# Shaping a minibinder for LytR

A tryptophan in a helix near the C-terminus marks this site on the sensory transduction protein LytR from Bacteroides ovatus. The site also takes in a leucine-rich helix near the N-terminus and a helix bearing charged side chains.

Target sequence: MTTAPKLEQLLEYLGGAVPTPHYRERFLVSRKDEYITIEVQNVCFIHSQQNITRLYLTDGTSATIPYTLDQLEKEMNPASFFRANRQHMIQVRHIKKVSNWFNYKLKVEMNGYPQEEILISREKAATFKKWLDK

Starting binder, 75 residues: NPRRRRVRNMIKRLIAQFLKGKRHLPILRIDGKTVVEEVPKTEDDVLAIIGKILKAFREGREIDLFYYPVSEDDQ

Here is the predicted structure of the unmutated complex.
Amino acid sequence: MTTAPKLEQLLEYLGGAVPTPHYRERFLVSRKDEYITIEVQNVCFIHSQQNITRLYLTDGTSATIPYTLDQLEKEMNPASFFRANRQHMIQVRHIKKVSNWFNYKLKVEMNGYPQEEILISREKAATFKKWLDK
Amino acid sequence: NPRRRRVRNMIKRLIAQFLKGKRHLPILRIDGKTVVEEVPKTEDDVLAIIGKILKAFREGREIDLFYYPVSEDDQ
């Protein structure tokens, strides 16, 4: 690919160095009279409904957190986490399978949560497949 | 000025991703609304995204930029 001279010059003008992004590594969650930490690698998926955001964990438990999916989309590593729809954010390492669904949608099954229906819209399906196949 | 520095870093990263030829889908949100969700193909595409960022910066609006790495069909 031939580089773009104007963009190279602009990058140099801005200082040249490209910052390394930092992503959330864990959640601090309160349970009864104690705090625990939840490492993000143990989050299977995140679900939001009725303004309540809940982490669903690989051990089958869940925890409520005080963040929206819009906030989390900015904080979670996009190589690992994908905003599947308005209600779901999923982690690639915990995807069990992806199936064709009605109306050109995709259905995502997460390890340990076969009853959770996670759908990818027709409009996002191509992007989601390219995200998986990298 | 942390806001100005943040916007400068957004622009630097956008340019760097394009120059490296990496397949990253940029998501630009201004005041929570997605205004860019397409891989730039040309220098003009990148400059247009930068223009939207700078306009939003001058207007004092909230700006968020992040990326999804994606595979590429041939360019």
């Amino acid at each position: 690919m031939t580089t773009a001279p104007k963009l190279e010059q602009l990058l140099e003008y801005l200082g040249g160095a490209v910052p390394t992004p930092h992503y959330r590594e864990r959640f601090l969650v309160s349970r009864k009279d104690e705090y625990i930490t939840i490492e993000v690698q143990n989050v299977c998926f995140i679900h939001s409904q009725q303004n309540i955001t809940r982490l669903y964990l690989t051990d089958g438990t869940s925890a409520t957190i005080p963040y929206t999916l819009d906030q989390l989309e900015k904080e979670m590593n996009p190589a690992s986490f994908f905003r599947a729809n308005r209600q779901h954010m999923i982690q690639v390492r915990h995807i069990k399978k992806v199936s064709n669904w009605f109306n050109y949608k995709l259905k995502v099954e997460m390890n340990g949560y076969p009853q959770e229906e996670i759908l990818i819209s027709r409009e996002k399906a191509a992007t989601f497949k390219k995200w998986l196949d990298k | 000025n942390p806001r100005r520095r943040r916007v400068r870093n957004m622009i630097k990263r956008l340019i760097a991703q394009f120059l490296k030829g990496k397949r990253h889908l940029p998501i630009l949100r201004i005041d929570g609304k997605t205004v860019v969700e397409e891989v730039p193909k040309t220098e003009d595409d990148v400059l247009a995204i930068i223009g939207k960022i700078l306009k939003a910066f001058r207007e004092g609006r909230e700006i968020d930029l992040f990326y999804y790495p994606v595979s590429e069909d041939d360019q």

Every structure and every effect on binding described here comes from computation, not from experiment. Each mutant is made from the current lead, the best binder so far.

## 1. Mutant L19I, D73A

Q: What's the likely effect of L19I with D73A?

A: Likely no real change, so the starting design stays. In binder helix 1, Ile19 keeps target Glu8 but loses Leu7, while binder Phe18 gains target Ala4. The binder's loop residue Asp73 only grazed target Lys130, so alanine probably gives up little.

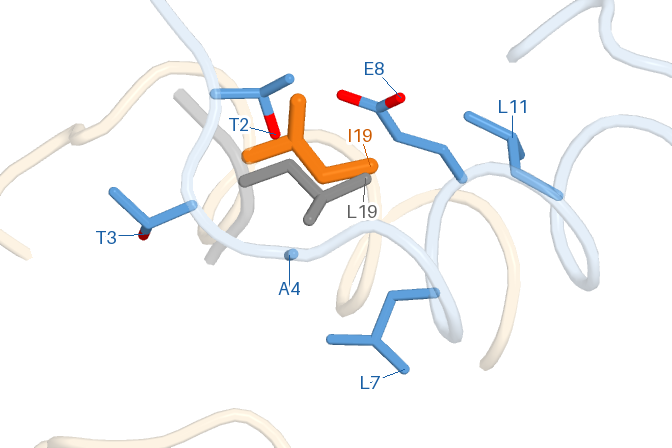
L19I near target Leu7, Glu8 and Leu11, with the old side chain gray, the new one orange and target residues blue. Each close-up shows one of several predicted models, with close polar atoms joined by dashes; the description keeps to bonds found in a majority of the models.

## 2. Mutant I11L, V70I

Q: Is the I11L, V70I mutant a poorer binder than the current lead?

A: No, it is predicted to bind better, and both mutations are kept. Binder position 11 still rests against target Leu14. The loop's new Ile70 retains target Lys130 and also reaches Trp131. That extra hydrophobic contact may help, though neither mutation is tested alone.

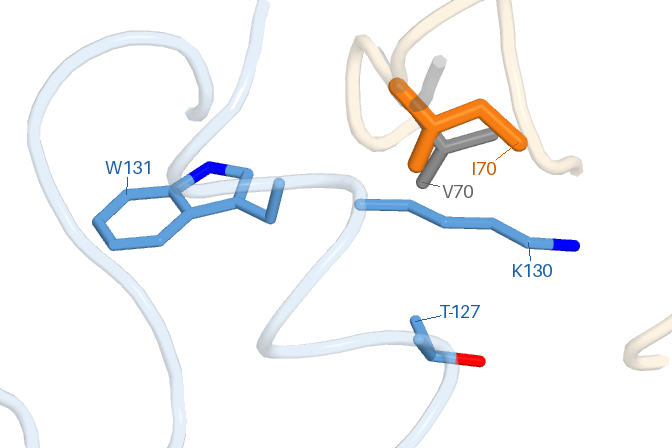
V70I beside target Thr127, Lys130 and Trp131.

## 3. Mutant Y68M, P69L

Q: Imagine the current lead with only Y68M and P69L changed. How would its affinity compare?

A: Predicted affinity is far lower, and the lead stays. In binder strand 3, Tyr68 lay against target Pro78, Phe82 and Trp131 and hydrogen-bonded to Glu73 and the Arg83 backbone. Binder Pro69 met target Pro78, Ala79 and Lys134. The mutant cannot be placed reliably, plausibly because it lacks tyrosine's ring and hydroxyl and proline's rigidity.

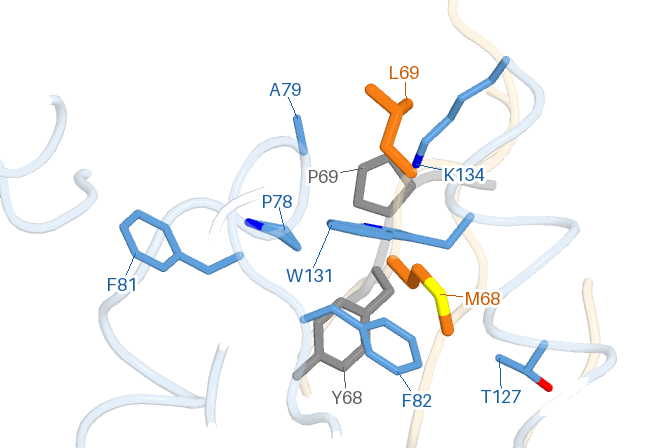
Y68M and P69L among target Pro78, Phe82, Trp131 and Lys134.

## 4. Mutant R8I, F66D

Q: Do R8I and F66D make the binder stick better?

A: No, modelled binding is much worse, with no trustworthy complex, and both are dropped. Binder Arg8 touched target Leu14, and binder Phe66 lay across target Glu73 and Lys74. An aspartate there may be repelled by the glutamate.

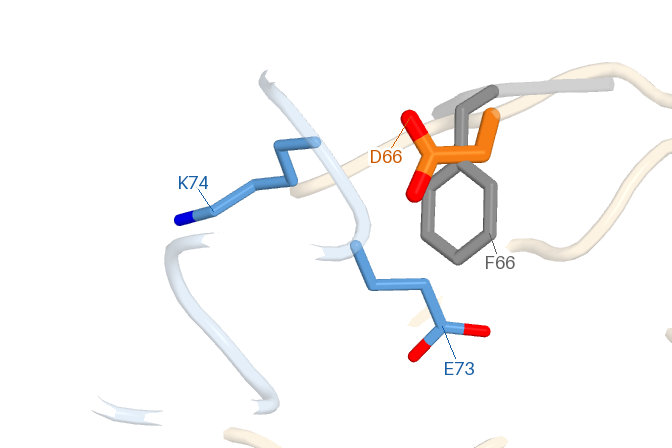
F66D laid onto the lead's pose, beside target Glu73 and Lys74.

## 5. Mutant L19Y, D64Q

Q: What's the likely effect of L19Y with D64Q?

A: Likely a large loss in binding, so neither is kept. Glutamine cannot replace the salt bridge from binder Asp64 to target Lys74, and tyrosine may be too bulky where binder Leu19 met target Glu8. The mutant's placement is too uncertain to check either idea.

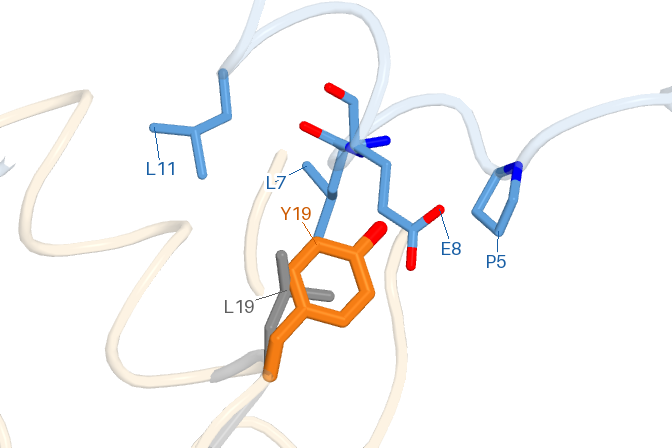
L19Y laid onto the lead's pose, near target Leu7, Glu8 and Leu11.

## 6. Mutant L11M

Q: Is the L11M mutant a poorer binder than the current lead?

A: No, it is predicted to be equivalent, and leucine stays. Methionine touches target Leu14 as leucine and isoleucine did, suggesting that several hydrophobic shapes fit here.

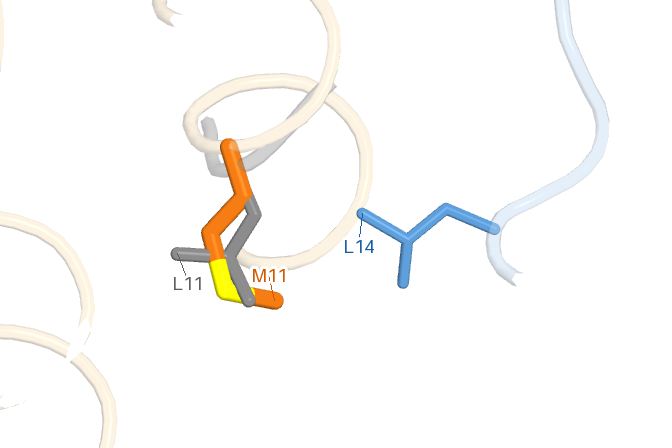
L11M beside target Leu14.

## 7. Mutant F18V, L19Y, E43D

Q: Suppose the current lead takes on F18V, L19Y and E43D. How would its affinity compare?

A: It is expected to be far lower, and all three are dropped. Binder Phe18 and Glu43, from helices 1 and 2, both touched target Leu7, which shorter side chains may miss. No dependable complex emerges. Both mutants containing L19Y fare badly, but neither isolates it.

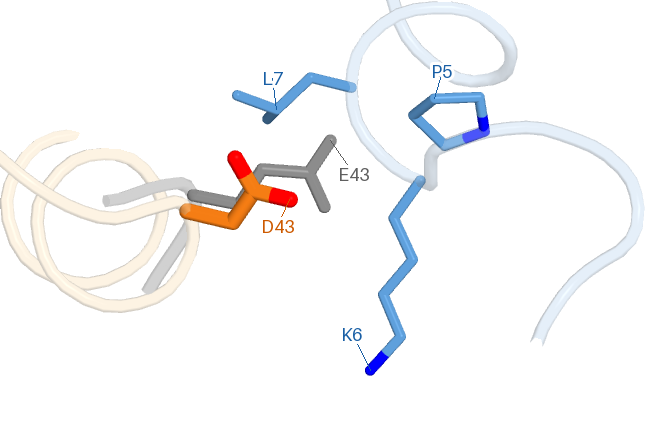
E43D laid onto the lead's pose, near target Pro5, Lys6 and Leu7.

## 8. Mutant K12M, R13W

Q: Do K12M and R13W tighten the binder's hold?

A: No, predicted binding is worse, and the lead stands. In helix 1, Met12 still meets target Leu11 and Leu14 but loses lysine's hydrogen bond to the target's Ala17 backbone. Binder Trp13 keeps target Val18 and loses Pro21. Either loss could matter.

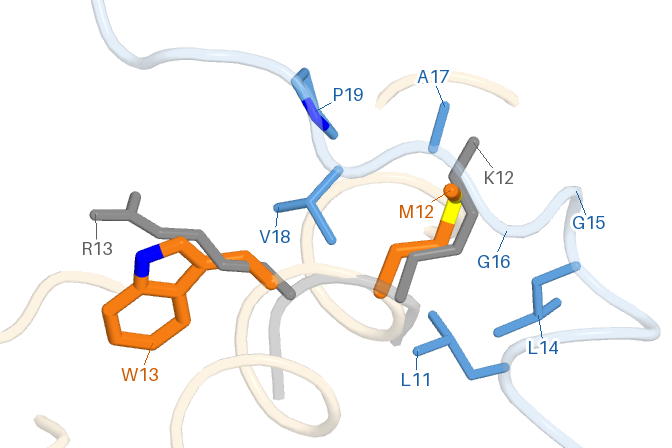
K12M and R13W near target Leu11, Leu14, Ala17 and Val18.

## 9. Mutant V46S, I50L, I70Q

Q: What's the likely effect of V46S, I50L and I70Q?

A: Likely a large loss in binding, so none is kept. In binder helix 2, Val46 touched target Leu7 and Ile50 grazed it, while binder Ile70 met target Lys130 and Trp131. The mutant has no reliable placement, perhaps because two separate hydrophobic contacts turn polar at once.

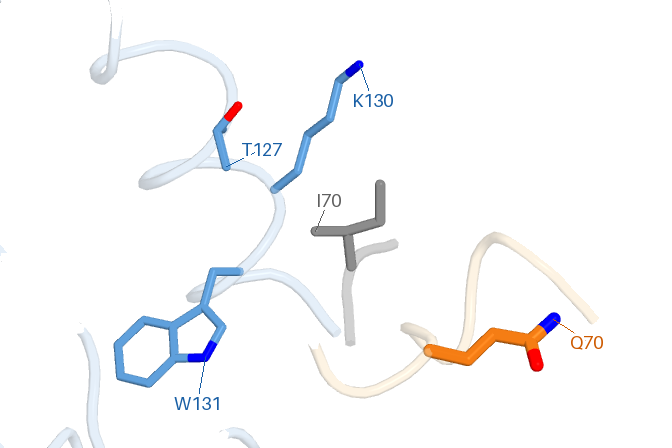
I70Q laid onto the lead's pose, beside target Thr127, Lys130 and Trp131.

## 10. Mutant H24F

Q: Is the H24F mutant a poorer binder than the current lead?

A: No, it is predicted to bind better and becomes the lead. Neither side chain at this strand 1 position touches the target consistently, so contacts do not explain the gain.

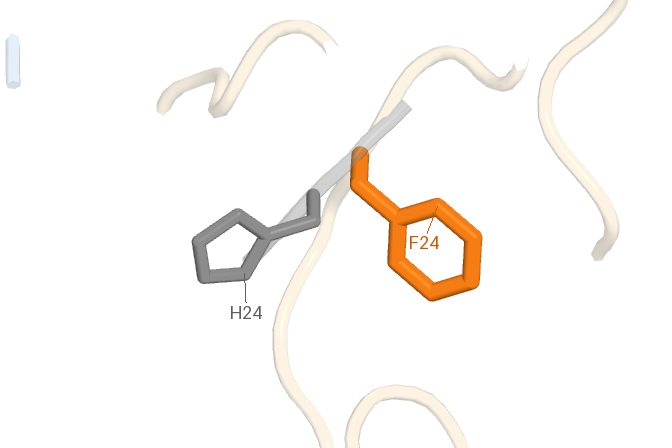
H24F, with no target residue close enough to draw.

## 11. Mutant R13Y, P26A, F66I

Q: Imagine adding R13Y, P26A and F66I. How would affinity compare?

A: Computed affinity is higher, and all three carry forward. Binder Tyr13 meets target Pro21, whereas arginine in the preceding lead met Pro19; aromatic rings often sit well on proline. Binder Ile66 keeps target Glu73 and Lys74, and position 26 makes no lasting contact. The credit cannot be divided.

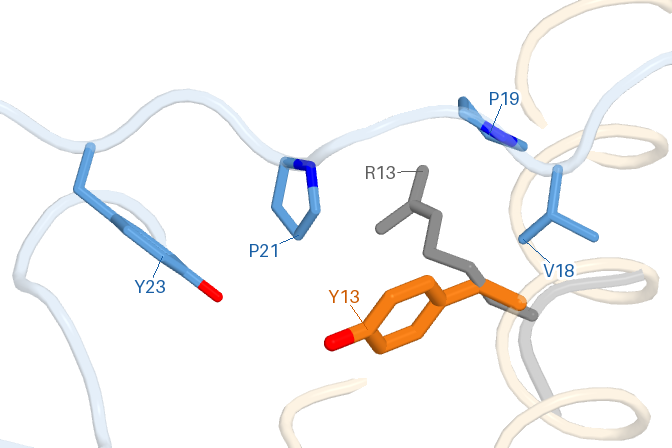
R13Y near target Val18, Pro19, Pro21 and Tyr23.

## 12. Mutant I66R, Y68Q

Q: Do I66R and Y68Q make the binder stick better?

A: No, predicted binding is far worse, and both are dropped. No credible complex is found. Glutamine probably cannot replace the tyrosine ring against target Phe82 and Trp131, and arginine would bring positive charge near target Lys74.

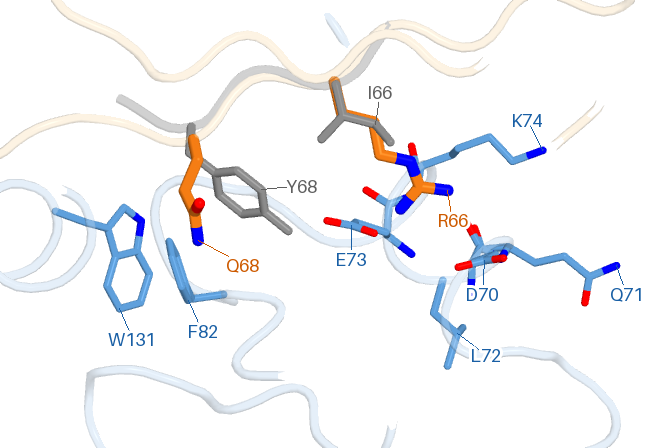
Y68Q and I66R laid onto the lead's pose, near target Glu73, Lys74, Phe82 and Trp131.

## 13. Mutant E38Y, R58P

Q: What's the likely effect of E38Y with R58P?

A: Likely no real change, and the lead stays. These strand 2 and helix 2 positions have no lasting target contact before or after. Proline can disrupt a helix, but no net cost shows here.

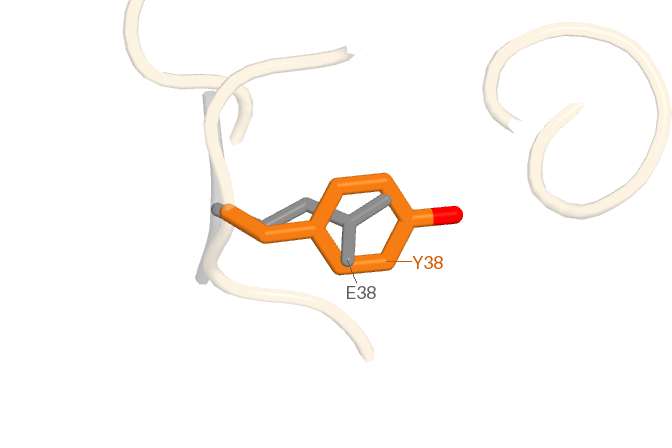
E38Y, with no target residue near enough to show.

## 14. Mutant K52N, Y67L

Q: Is the K52N, Y67L mutant a poorer binder than the current lead?

A: No, it is modelled as better, and both are kept. Position 52 in helix 2 makes no stable contact, and position 67 in strand 3 only brushes target Pro78 either way. Binder Glu62 gains a salt bridge to target Lys74, so the benefit may be indirect.

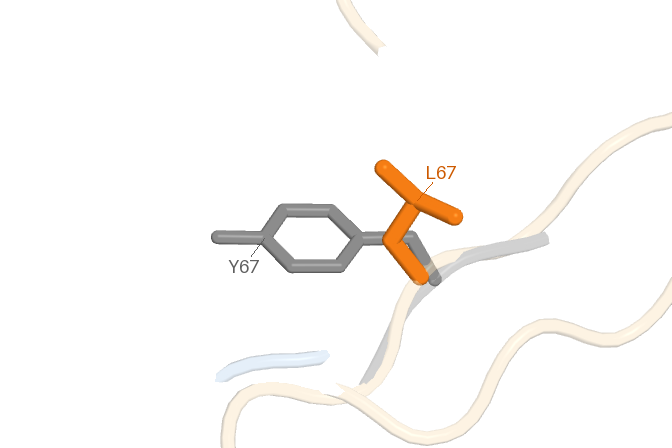
Y67L, with no target residue close enough to draw.

## 15. Mutant K22E, T34V

Q: Picture the current lead with K22E and T34V. How would its affinity compare?

A: Predicted affinity is higher, making this the lead. The binder's loop lysine had no regular partner, whereas Glu22 forms a salt bridge with target Lys134. Position 34 stays off the interface, and binder Arg29 gains a hydrogen bond to the target's Asp70 backbone. The charge reversal is a plausible cause, though not isolated.

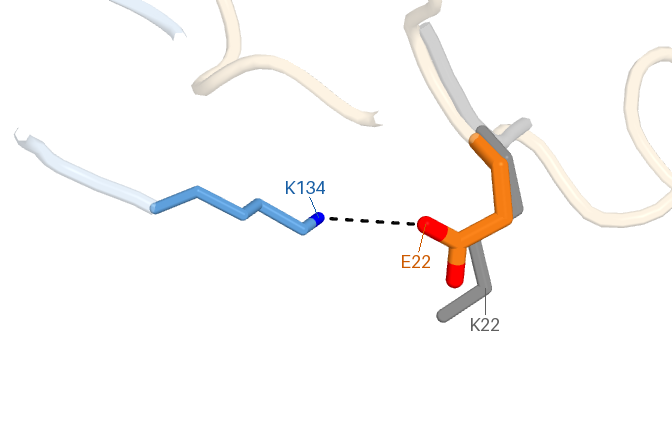
K22E beside target Lys134.

## 16. Mutant Y13E, E22D

Q: Do Y13E and E22D improve the binder's grip?

A: No, expected binding is worse, and neither is kept. Binder Glu13 only skims target Pro21, where tyrosine rested. Binder Asp22 keeps the charge but loses the bridge to target Lys134, probably because it is shorter.

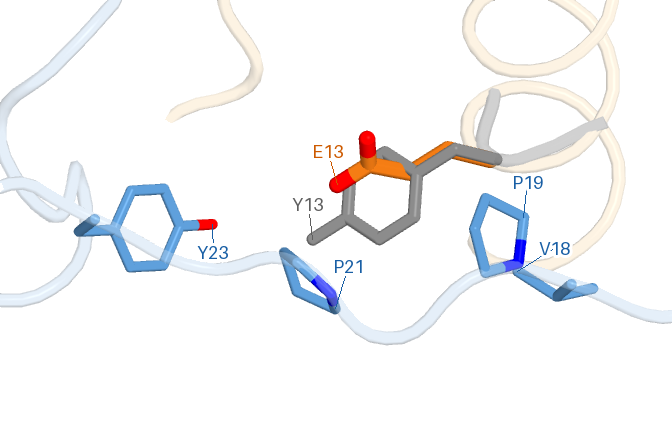
Y13E near target Val18, Pro21 and Tyr23.

## 17. Mutant I66F

Q: What's the likely effect of I66F?

A: Likely a large loss in binding, so isoleucine stays. Phenylalanine touches target Lys74 as well as Glu73, yet binder Tyr68 and Glu43 lose their hydrogen bonds to the backbones of target Arg83 and Leu7, respectively. The ring may shift how this binder sits. Earlier leads carried it, so its cost may depend on the surrounding sequence.

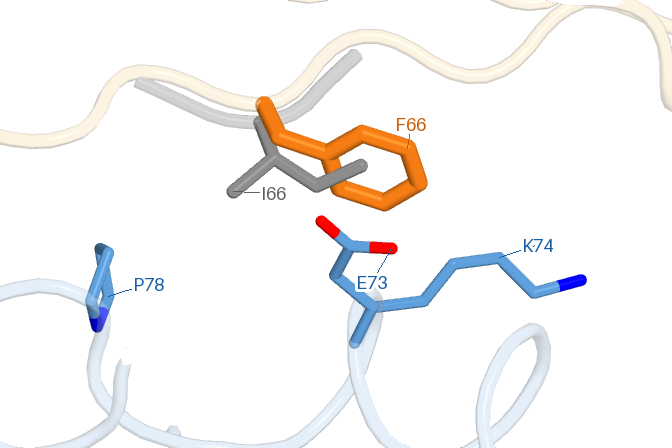
I66F near target Glu73, Lys74 and Pro78.

## 18. Mutant K12L, V46M, L47Y

Q: Is the K12L, V46M, L47Y mutant a poorer binder than the current lead?

A: No, it is predicted to be equivalent, and the lead stays. Binder Leu12 loses the hydrogen bond to target Ala17. In helix 2, Met46 keeps target Leu7, and Tyr47 adds hydrogen bonds to the backbones of target Pro5 and Leu7. Gains and losses may cancel.

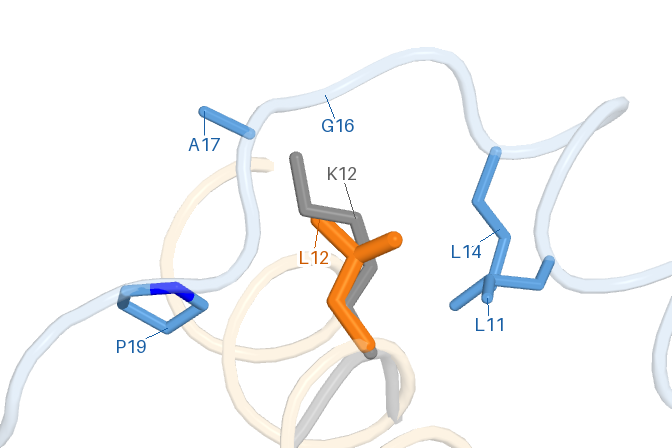
K12L near target Leu11, Leu14, Ala17 and Pro19.

## What this target wants

The best design is mutant 15, predicted to bind far better than the start, with a confidently modelled interface. It carries I11L, R13Y, K22E, H24F, P26A, T34V, K52N, F66I, Y67L and V70I.

Final binder: NPRRRRVRNMLKYLIAQFLKGERFLAILRIDGKVVVEEVPKTEDDVLAIIGNILKAFREGREIDLILYPISEDDQ

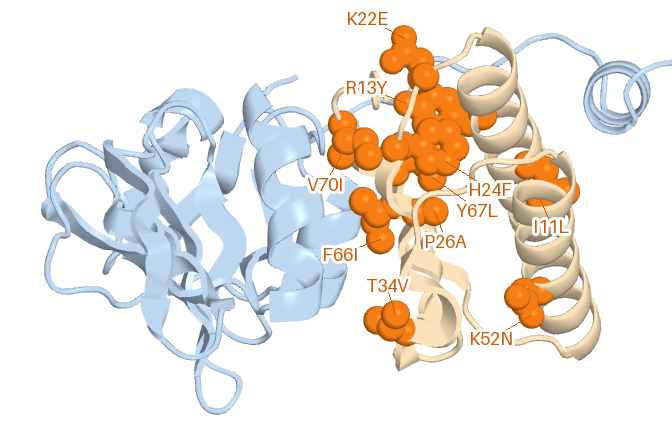
The final complex, with the target pale blue, the binder pale orange and side chains that differ from the start as orange spheres.

Around target Trp131, the predictions favor binder Tyr68, which offers both a ring and hydrogen bonds, followed by Pro69 and a hydrophobic Ile70. Along the target's charged helix, they favor binder Ile66, with Arg29 and Asp64 supplying complementary charges.

The target's N-terminal leucines appear to suit hydrophobic side chains at binder positions 11, 15, 18, 19, 46 and 47, supported by hydrogen bonds from binder Lys12 and Glu43 to the target backbone. The favored design also sets an aromatic ring at 13 against target Pro21 and a glutamate at 22 against target Lys134. Binder Phe24 helps for reasons the contacts do not reveal.

The predictions argue against restoring phenylalanine at 66. Less directly, since these mutations came in groups, they discourage replacing Tyr68, putting charge at 66, neutralizing 64, placing tyrosine at 19, making 46 and 70 polar, and shortening the glutamates at 22 and 43.